User: The target is acyl-CoA hydrolase from Bacillota: MTFRKPSKNYETKMRIRMSSKDVFYGGGVVNGSRSIRLMGDVAERLMIMTEGNEGKCIEYEMIRLYNPIFAGDYLEMVGRIIGEDGSKKKIQCRTFKIATNPKIENQPSAIDVLEEPILCTEFIGTYDSVQ

The starting nanobody, numbered sequentially along its chain, is: QVQLQESGGGLVQAGGSLRLSCAASGRTYILLSIGWFRQAPGKEREFVAAINIDFGITKYVDSVKGRFTISRDNSKNTVYLEMNSLKPEDTAVYYCGADRYGRPGLSEPERVAYWGQGTQVTVSS

Backbone model:
Amino acid sequence: MTFRKPSKNYETKMRIRMSSKDVFYGGGVVNGSRSIRLMGDVAERLMIMTEGNEGKCIEYEMIRLYNPIFAGDYLEMVGRIIGEDGSKKKIQCRTFKIATNPKIENQPSAIDVLEEPILCTEFIGTYDSVQ
Amino acid sequence: QVQLQESGGGLVQAGGSLRLSCAASGRTYILLSIGWFRQAPGKEREFVAAINIDFGITKYVDSVKGRFTISRDNSKNTVYLEMNSLKPEDTAVYYCGADRYGRPGLSEPERVAYWGQGTQVTVSS
Repeated sequence: MTFRKPSKNYETKMRIRMSSKDVFYGGGVVNGSRSIRLMGDVAERLMIMTEGNEGKCIEYEMIRLYNPIFAGDYLEMVGRIIGEDGSKKKIQCRTFKIATNPKIENQPSAIDVLEEPILCTEFIGTYDSVQ
Repeated sequence: QVQLQESGGGLVQAGGSLRLSCAASGRTYILLSIGWFRQAPGKEREFVAAINIDFGITKYVDSVKGRFTISRDNSKNTVYLEMNSLKPEDTAVYYCGADRYGRPGLSEPERVAYWGQGTQVTVSS
């Protein structure tokens, strides 16, 4: 596969809040596979936008978990096409924490908007529109 | 990898203005932030300004706030530093730096993964 730089900048975003229902580990930690699945939804949206179908992920060249995600975190997933080769797209997705619940005892609905979003999870994968 | 190329340095009188450019090429999609550092003779390289690629969030060292503006051209892999109201103490070699690590902010030279070669800015009194 020989990927070329995309002719246009294709990008899409999705925001979601992590609830206590997403926790599978101690300390309120959300399973890293949850963010990877959500980033997959973003990548499929990019495939629909450019190829007319969600395509199929055929490989990942990189998946990294940088920082933990907790219940109460507000996430923004950003996806972009970084390479093209016919029916195949190389897609980068990043999950950022943009706000969190500060866990103040007398303020259970409080929200801390982060000065800088924190990179939590990233992948680079190849999606193919040919079934 | 990533290559960074600075341009726009030069000689200017105090109170003047300059615009620096940092063009990124190669695998630029691995970057998180691009920023500017400077090194005056006999001093250590210090942070000046940075911009976050995914959100456009900017940071500045206190001594340049209100005088310098960092920006990014979304259609190009180019970051600019507009320097206004220049002072002799702004004289330095200005380096473009970029990181790709999972931590936010490009505020320490140790976190820089890619450096440019530098461009001289000289502010005469």

Model: All structures and binding outcomes here come from computation, not measurement.

User: What does I30V+P104R do? In the binder, I30 in CDR1 grazes the target's R94, and P104 in CDR3 rests against its E116.

Model: Computed binding is essentially unchanged, so the starting design remains the parent. V30 still grazes R94, while R104 only brushes E116. The opposite charges form no salt bridge, which may explain why the arginine adds nothing evident.

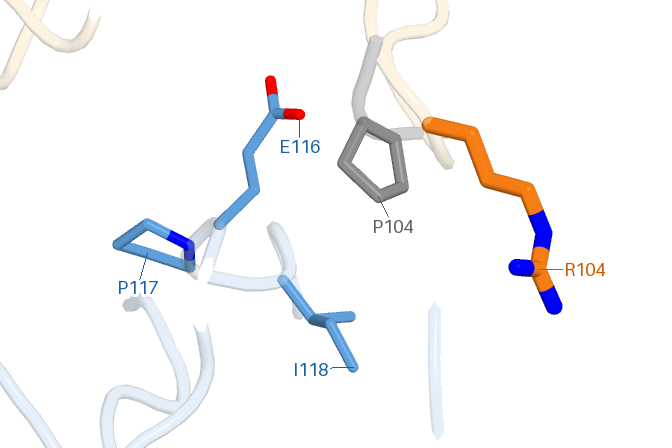
P104R beside target E116, P117 and I118, with the old side chain gray, the new one orange and target residues blue. Each close-up shows one of several predicted models, with close polar atoms joined by dashes; the text counts only contacts that most of the models share.

User: And Y29T+G102S? Y29 in CDR1 packs against target I82 and I124, and its backbone hydrogen-bonds to Q92 and R94. G102 in CDR3 lightly touches target N67 and L119.

Model: This pair is expected to reduce affinity, and the parent stays. The variant has no reliable predicted pose. Threonine may be too short to cover the two isoleucines, though the mutations' effects cannot be separated.

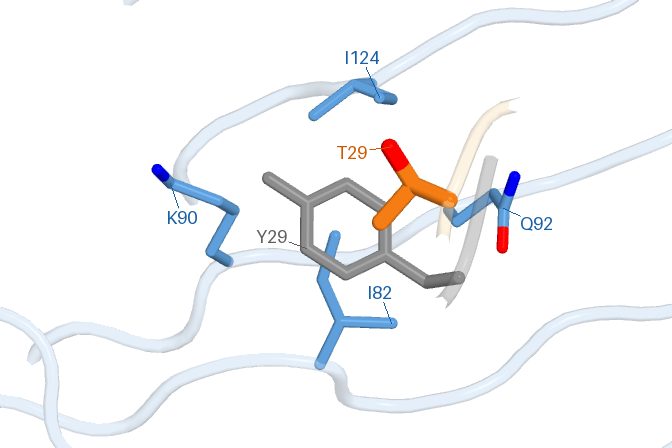
Y29T with target I82, K90, Q92 and I124.

User: What about I30S+Y101S? I30 just reaches target R94, and Y101 in CDR3 has no consistent target contact.

Model: Computed binding goes up sharply, and this variant becomes the parent. S30 still only grazes R94, but S101 packs against target Y66 and hydrogen-bonds to R94 and E122. Binder L32 loses its packing on R94, and F55 on I98. A small hydroxyl side chain plausibly fits among polar groups where a tyrosine ring cannot, although either mutation could contribute.

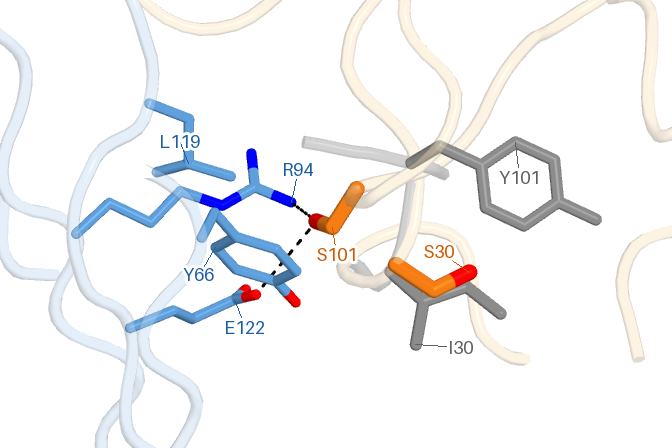
Y101S and I30S with target Y66, R94, L119 and E122.

User: F55 in CDR2 lies against target E76, F96 and P117. How does F55L fare?

Model: It is expected to enhance affinity and is carried forward. L55 keeps all three partners. Binder D54 gains packing on target V78, S101 trades its hydrogen bond to R94 for one to Y66, and L32 leaves target L119. Leucine preserves the nonpolar contact, and its smaller size may let the loop settle closer.

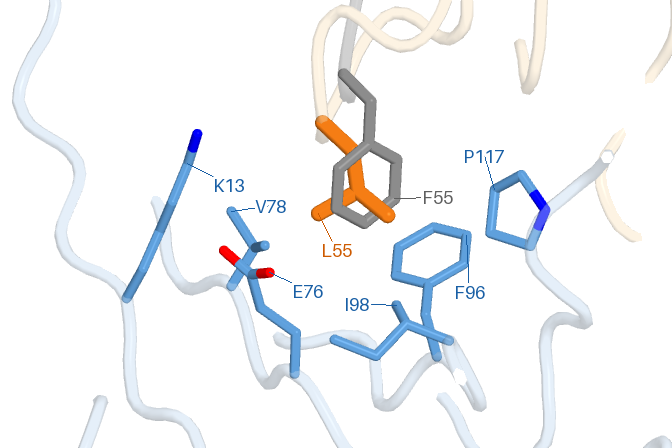
F55L with target K13, E76, V78, F96, I98 and P117.

User: Then L55D+S101K? L55 sits on that same patch, while S101 packs on target Y66 and hydrogen-bonds to it and E122.

Model: Computed binding drops steeply, so the parent is kept. No dependable pose emerges. Aspartate would put a charge against nonpolar residues and near E76, and lysine may be too long for the serine's place. Either could be responsible.

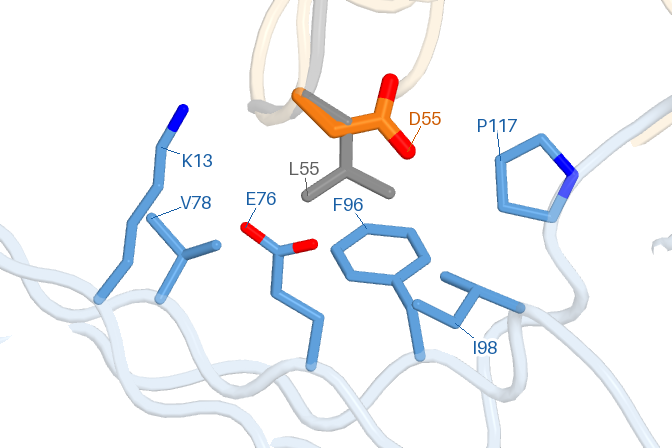
L55D overlaid on the parent's pose, with target K13, E76, V78, F96, I98 and P117.

User: What happens with N52S+S101Y? N52 in CDR2 rests on target P117, and S101 bonds to Y66 and E122.

Model: The two are expected to reduce affinity greatly, and neither is adopted. S52 and Y101 both lack stable target contacts, and binder K59 stops packing against target E116. The variant probably suffers from losing support in two loops at once.

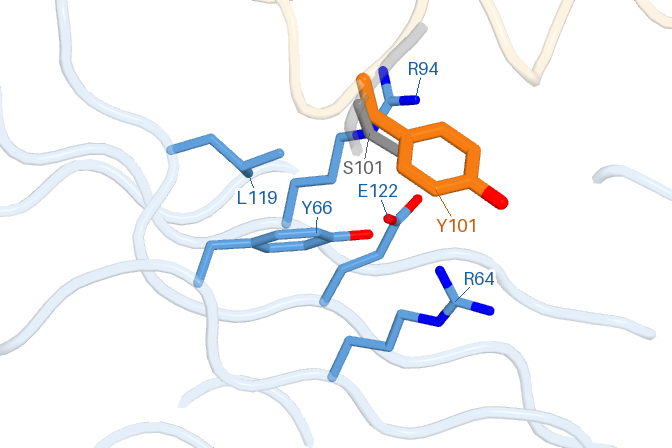
S101Y with target R64, Y66, R94, L119 and E122.

User: And S101Y alone, replacing the serine that bonds to target Y66 and E122?

Model: Computed binding goes down, and S101 stays. The tyrosine finds no lasting partner. Binder L32 gains packing on target R94 and L119, and P104 on I118, but these apparently cannot replace the serine's hydrogen bonds. The milder loss suggests that N52S did its own harm in the previous variant.

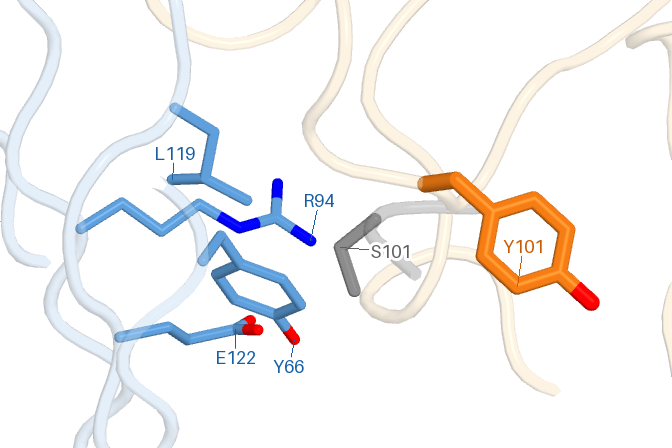
S101Y with target Y66, R94, L119 and E122.

User: How about L55R+K59L? L55 contacts target E76, F96 and P117, while K59, also in CDR2, packs against E116 and forms a salt bridge with it.

Model: A large fall in computed binding leaves the parent in place. The pose is too uncertain to assign contacts. Leucine cannot keep the salt bridge, and arginine brings charge to a largely nonpolar patch, so both are plausible causes.

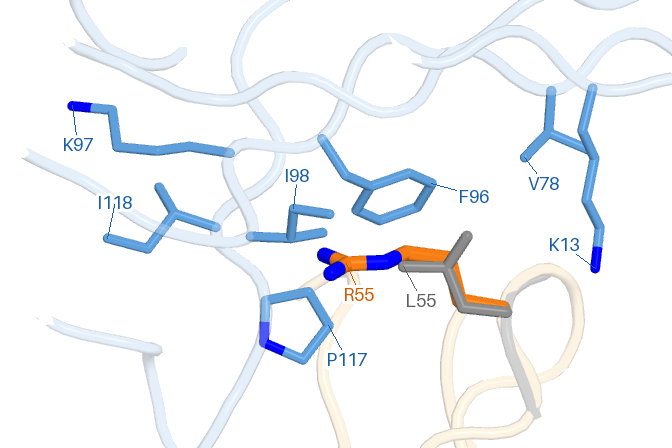
L55R overlaid on the parent's pose, with target K13, V78, F96, K97, I98, P117 and I118.

User: What of S30R+L55F? S30 skims target R94, and L55 packs on E76, F96 and P117.

Model: This combination is expected to reduce affinity substantially and is set aside. R30 also skims R94, and F55 keeps the leucine's partners, but binder D54 loses target V78. Undoing F55L probably accounts for some of the loss. A positive charge near R94 may add to it, though the contacts alone do not explain its size.

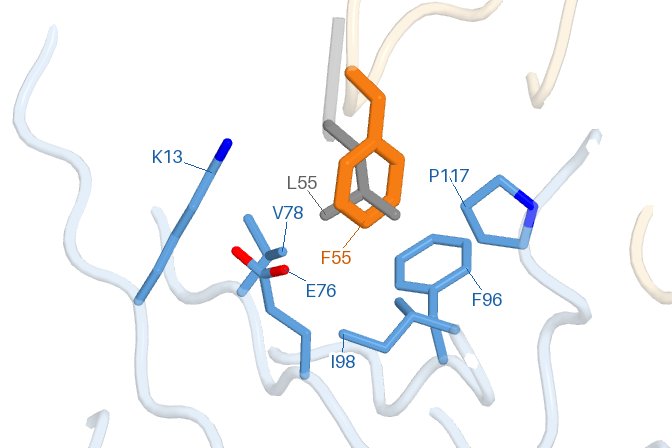
L55F with target K13, E76, V78, F96, I98 and P117.

User: What does L55D do by itself, at the contact with target E76, F96 and P117?

Model: Computed binding goes far down, and the parent keeps L55. Again no pose is trustworthy. This mutation suffices for a large loss without S101K, likely because a carboxylate is costly to bury against F96 and P117 and is repelled by E76.

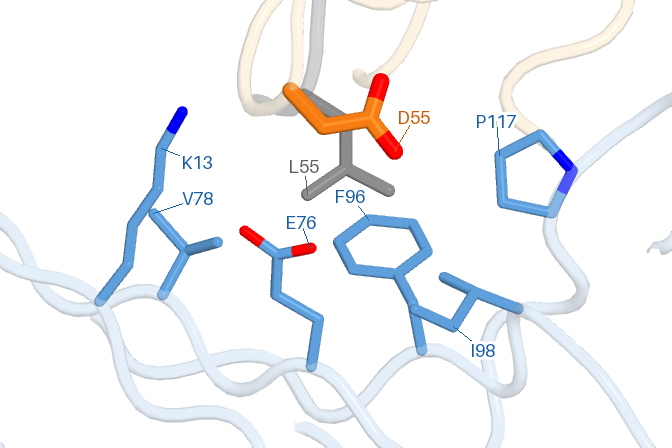
L55D on the parent's pose, with target K13, E76, V78, F96, I98 and P117.

User: And Y29V? The tyrosine covers target I82 and I124, with backbone bonds to Q92 and R94.

Model: The mutation is expected to reduce affinity, so Y29 remains. Valine retains the backbone bonds and I82 but misses I124, and binder D54 loses its salt bridge to target R80. As with threonine, a short side chain seems unable to span both isoleucines.

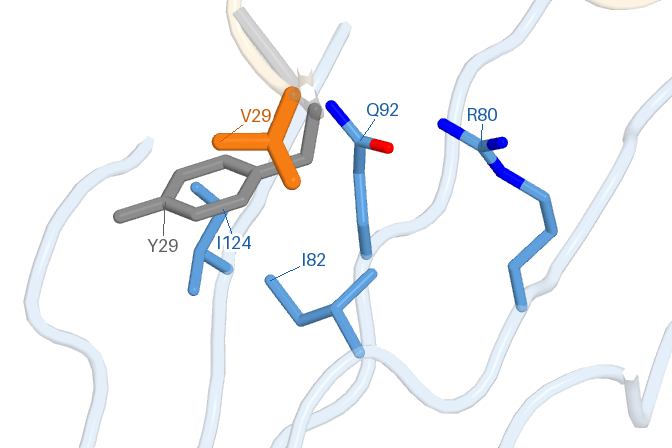
Y29V with target R80, I82, Q92 and I124.

User: What about I53T+S101Y? I53 in CDR2 has only marginal contact with target R80, and S101 bonds to Y66 and E122.

Model: Computed binding falls a long way, and the parent is unchanged. The variant yields no convincing pose. Since S101Y alone costs less, I53T probably adds damage. Perhaps isoleucine helps shape CDR2, but its slight target contact offers no explanation.

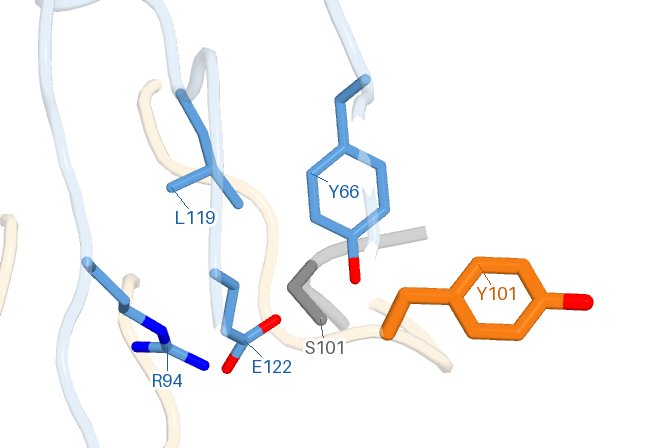
S101Y overlaid on the parent's pose, with target Y66, R94, L119 and E122.

User: How does I57Y+G102D turn out? I57 in CDR2 packs on target P117, and G102 brushes Y66.

Model: Together they are expected to enhance affinity, making this variant the parent. Y57 stays on P117, and D102 forms a salt bridge with target R64. Binder L55 gains target V78, S101 regains its bond to R94 while leaving Y66, and K59 loses its packing on E116 but keeps the salt bridge. Aromatic rings stack well on proline, and aspartate complements arginine, so either mutation may help.

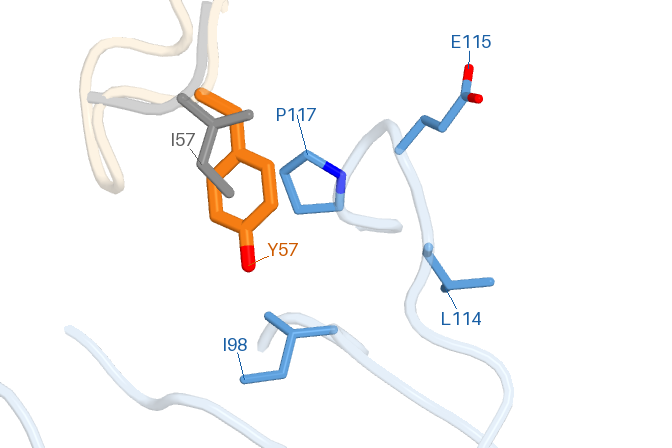
I57Y with target I98, L114, E115 and P117.

User: And I53A+Y57T? I53 grazes target R80, and Y57 lies on P117.

Model: Computed binding goes down heavily, so both are rejected. A53 still grazes R80, but T57 has no persistent contact, and the pose shifts. Binder Y29 loses target I124, L55 loses V78, and S101 loses its bond to R94. Shrinking two CDR2 side chains may unseat the whole binder, though their shares are unknown.

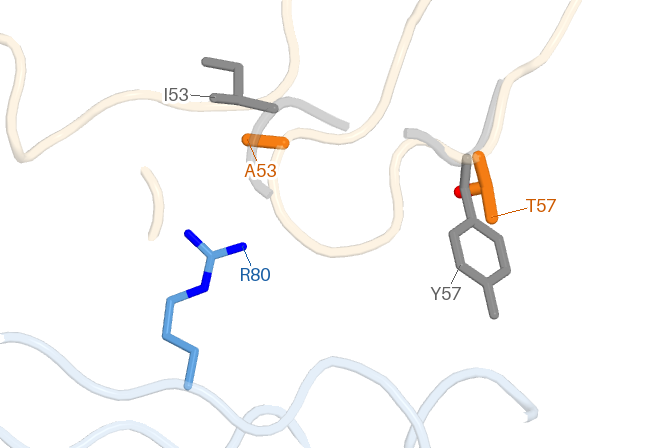
Y57T and I53A near target R80, with the parent overlaid on the variant's pose.

User: S101 now hydrogen-bonds to target R94 and E122. What does S101M do?

Model: It is expected to reduce affinity, and the serine is retained. M101 packs on target Y66 but makes neither hydrogen bond, and binder D102 loses its salt bridge to R64. Nonpolar bulk seems a poor substitute for the hydroxyl and may displace its neighbor.

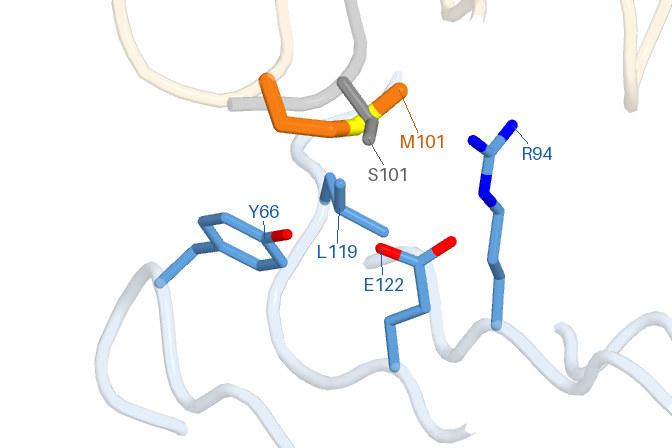
S101M with target Y66, R94, L119 and E122.

User: What about S30I+S101Y? S30 lightly touches target R94, and S101 bonds to R94 and E122.

Model: Computed binding goes down by a wide margin, and the parent stands. I30 still just touches R94. Y101 packs on target R64 and Y66, but the hydrogen bonds and D102's salt bridge disappear. This fits a preference for a small polar residue at 101, while position 30's contribution remains unresolved.

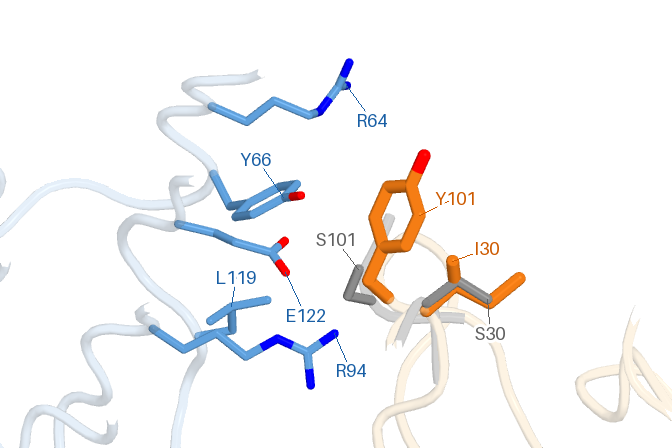
S101Y and S30I with target R64, Y66, R94, L119 and E122.

User: Which design is best overall?

Model: The one carrying I30S+F55L+I57Y+Y101S+G102D, which has a confidently modelled interface and is expected to enhance affinity greatly over the start: QVQLQESGGGLVQAGGSLRLSCAASGRTYSLLSIGWFRQAPGKEREFVAAINIDLGYTKYVDSVKGRFTISRDNSKNTVYLEMNSLKPEDTAVYYCGADRSDRPGLSEPERVAYWGQGTQVTVSS

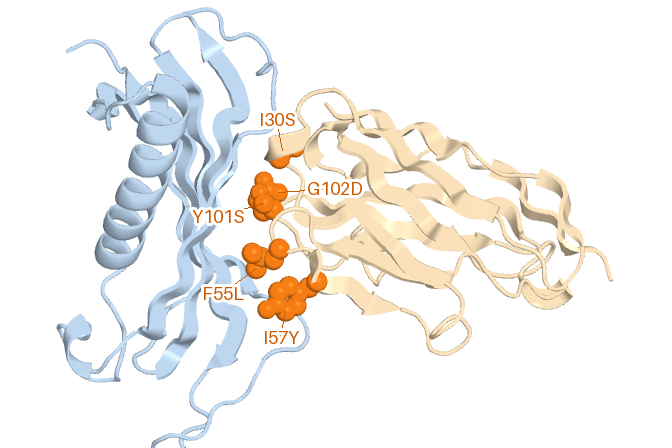
The final complex, with the target pale blue, the binder pale orange and side chains that differ from the start as orange spheres.

User: What does this target want from a binder?

Model: The predictions favor nonpolar cover on its exposed strands, alongside well-placed polar partners. In CDR1, that means a large side chain such as Y29 spanning target I82 and I124, with the backbone at 29 and 31 bonding to R94, and at 29 to Q92. In CDR2, they favor leucine over phenylalanine at 55, against target V78, F96 and P117, plus a substantial residue such as Y57 on P117. Binder D54 pairs with target R80 and R94, and K59 with E116. In CDR3, they favor a small hydroxyl residue, S101, bonding to R94 and E122, beside an acidic D102 facing R64.

The predictions disfavor charge at 55, bulk at 101 and short side chains at 29. They also lean toward keeping S30, N52, I53 and K59, though those positions, like 57 and 102, change only alongside other mutations.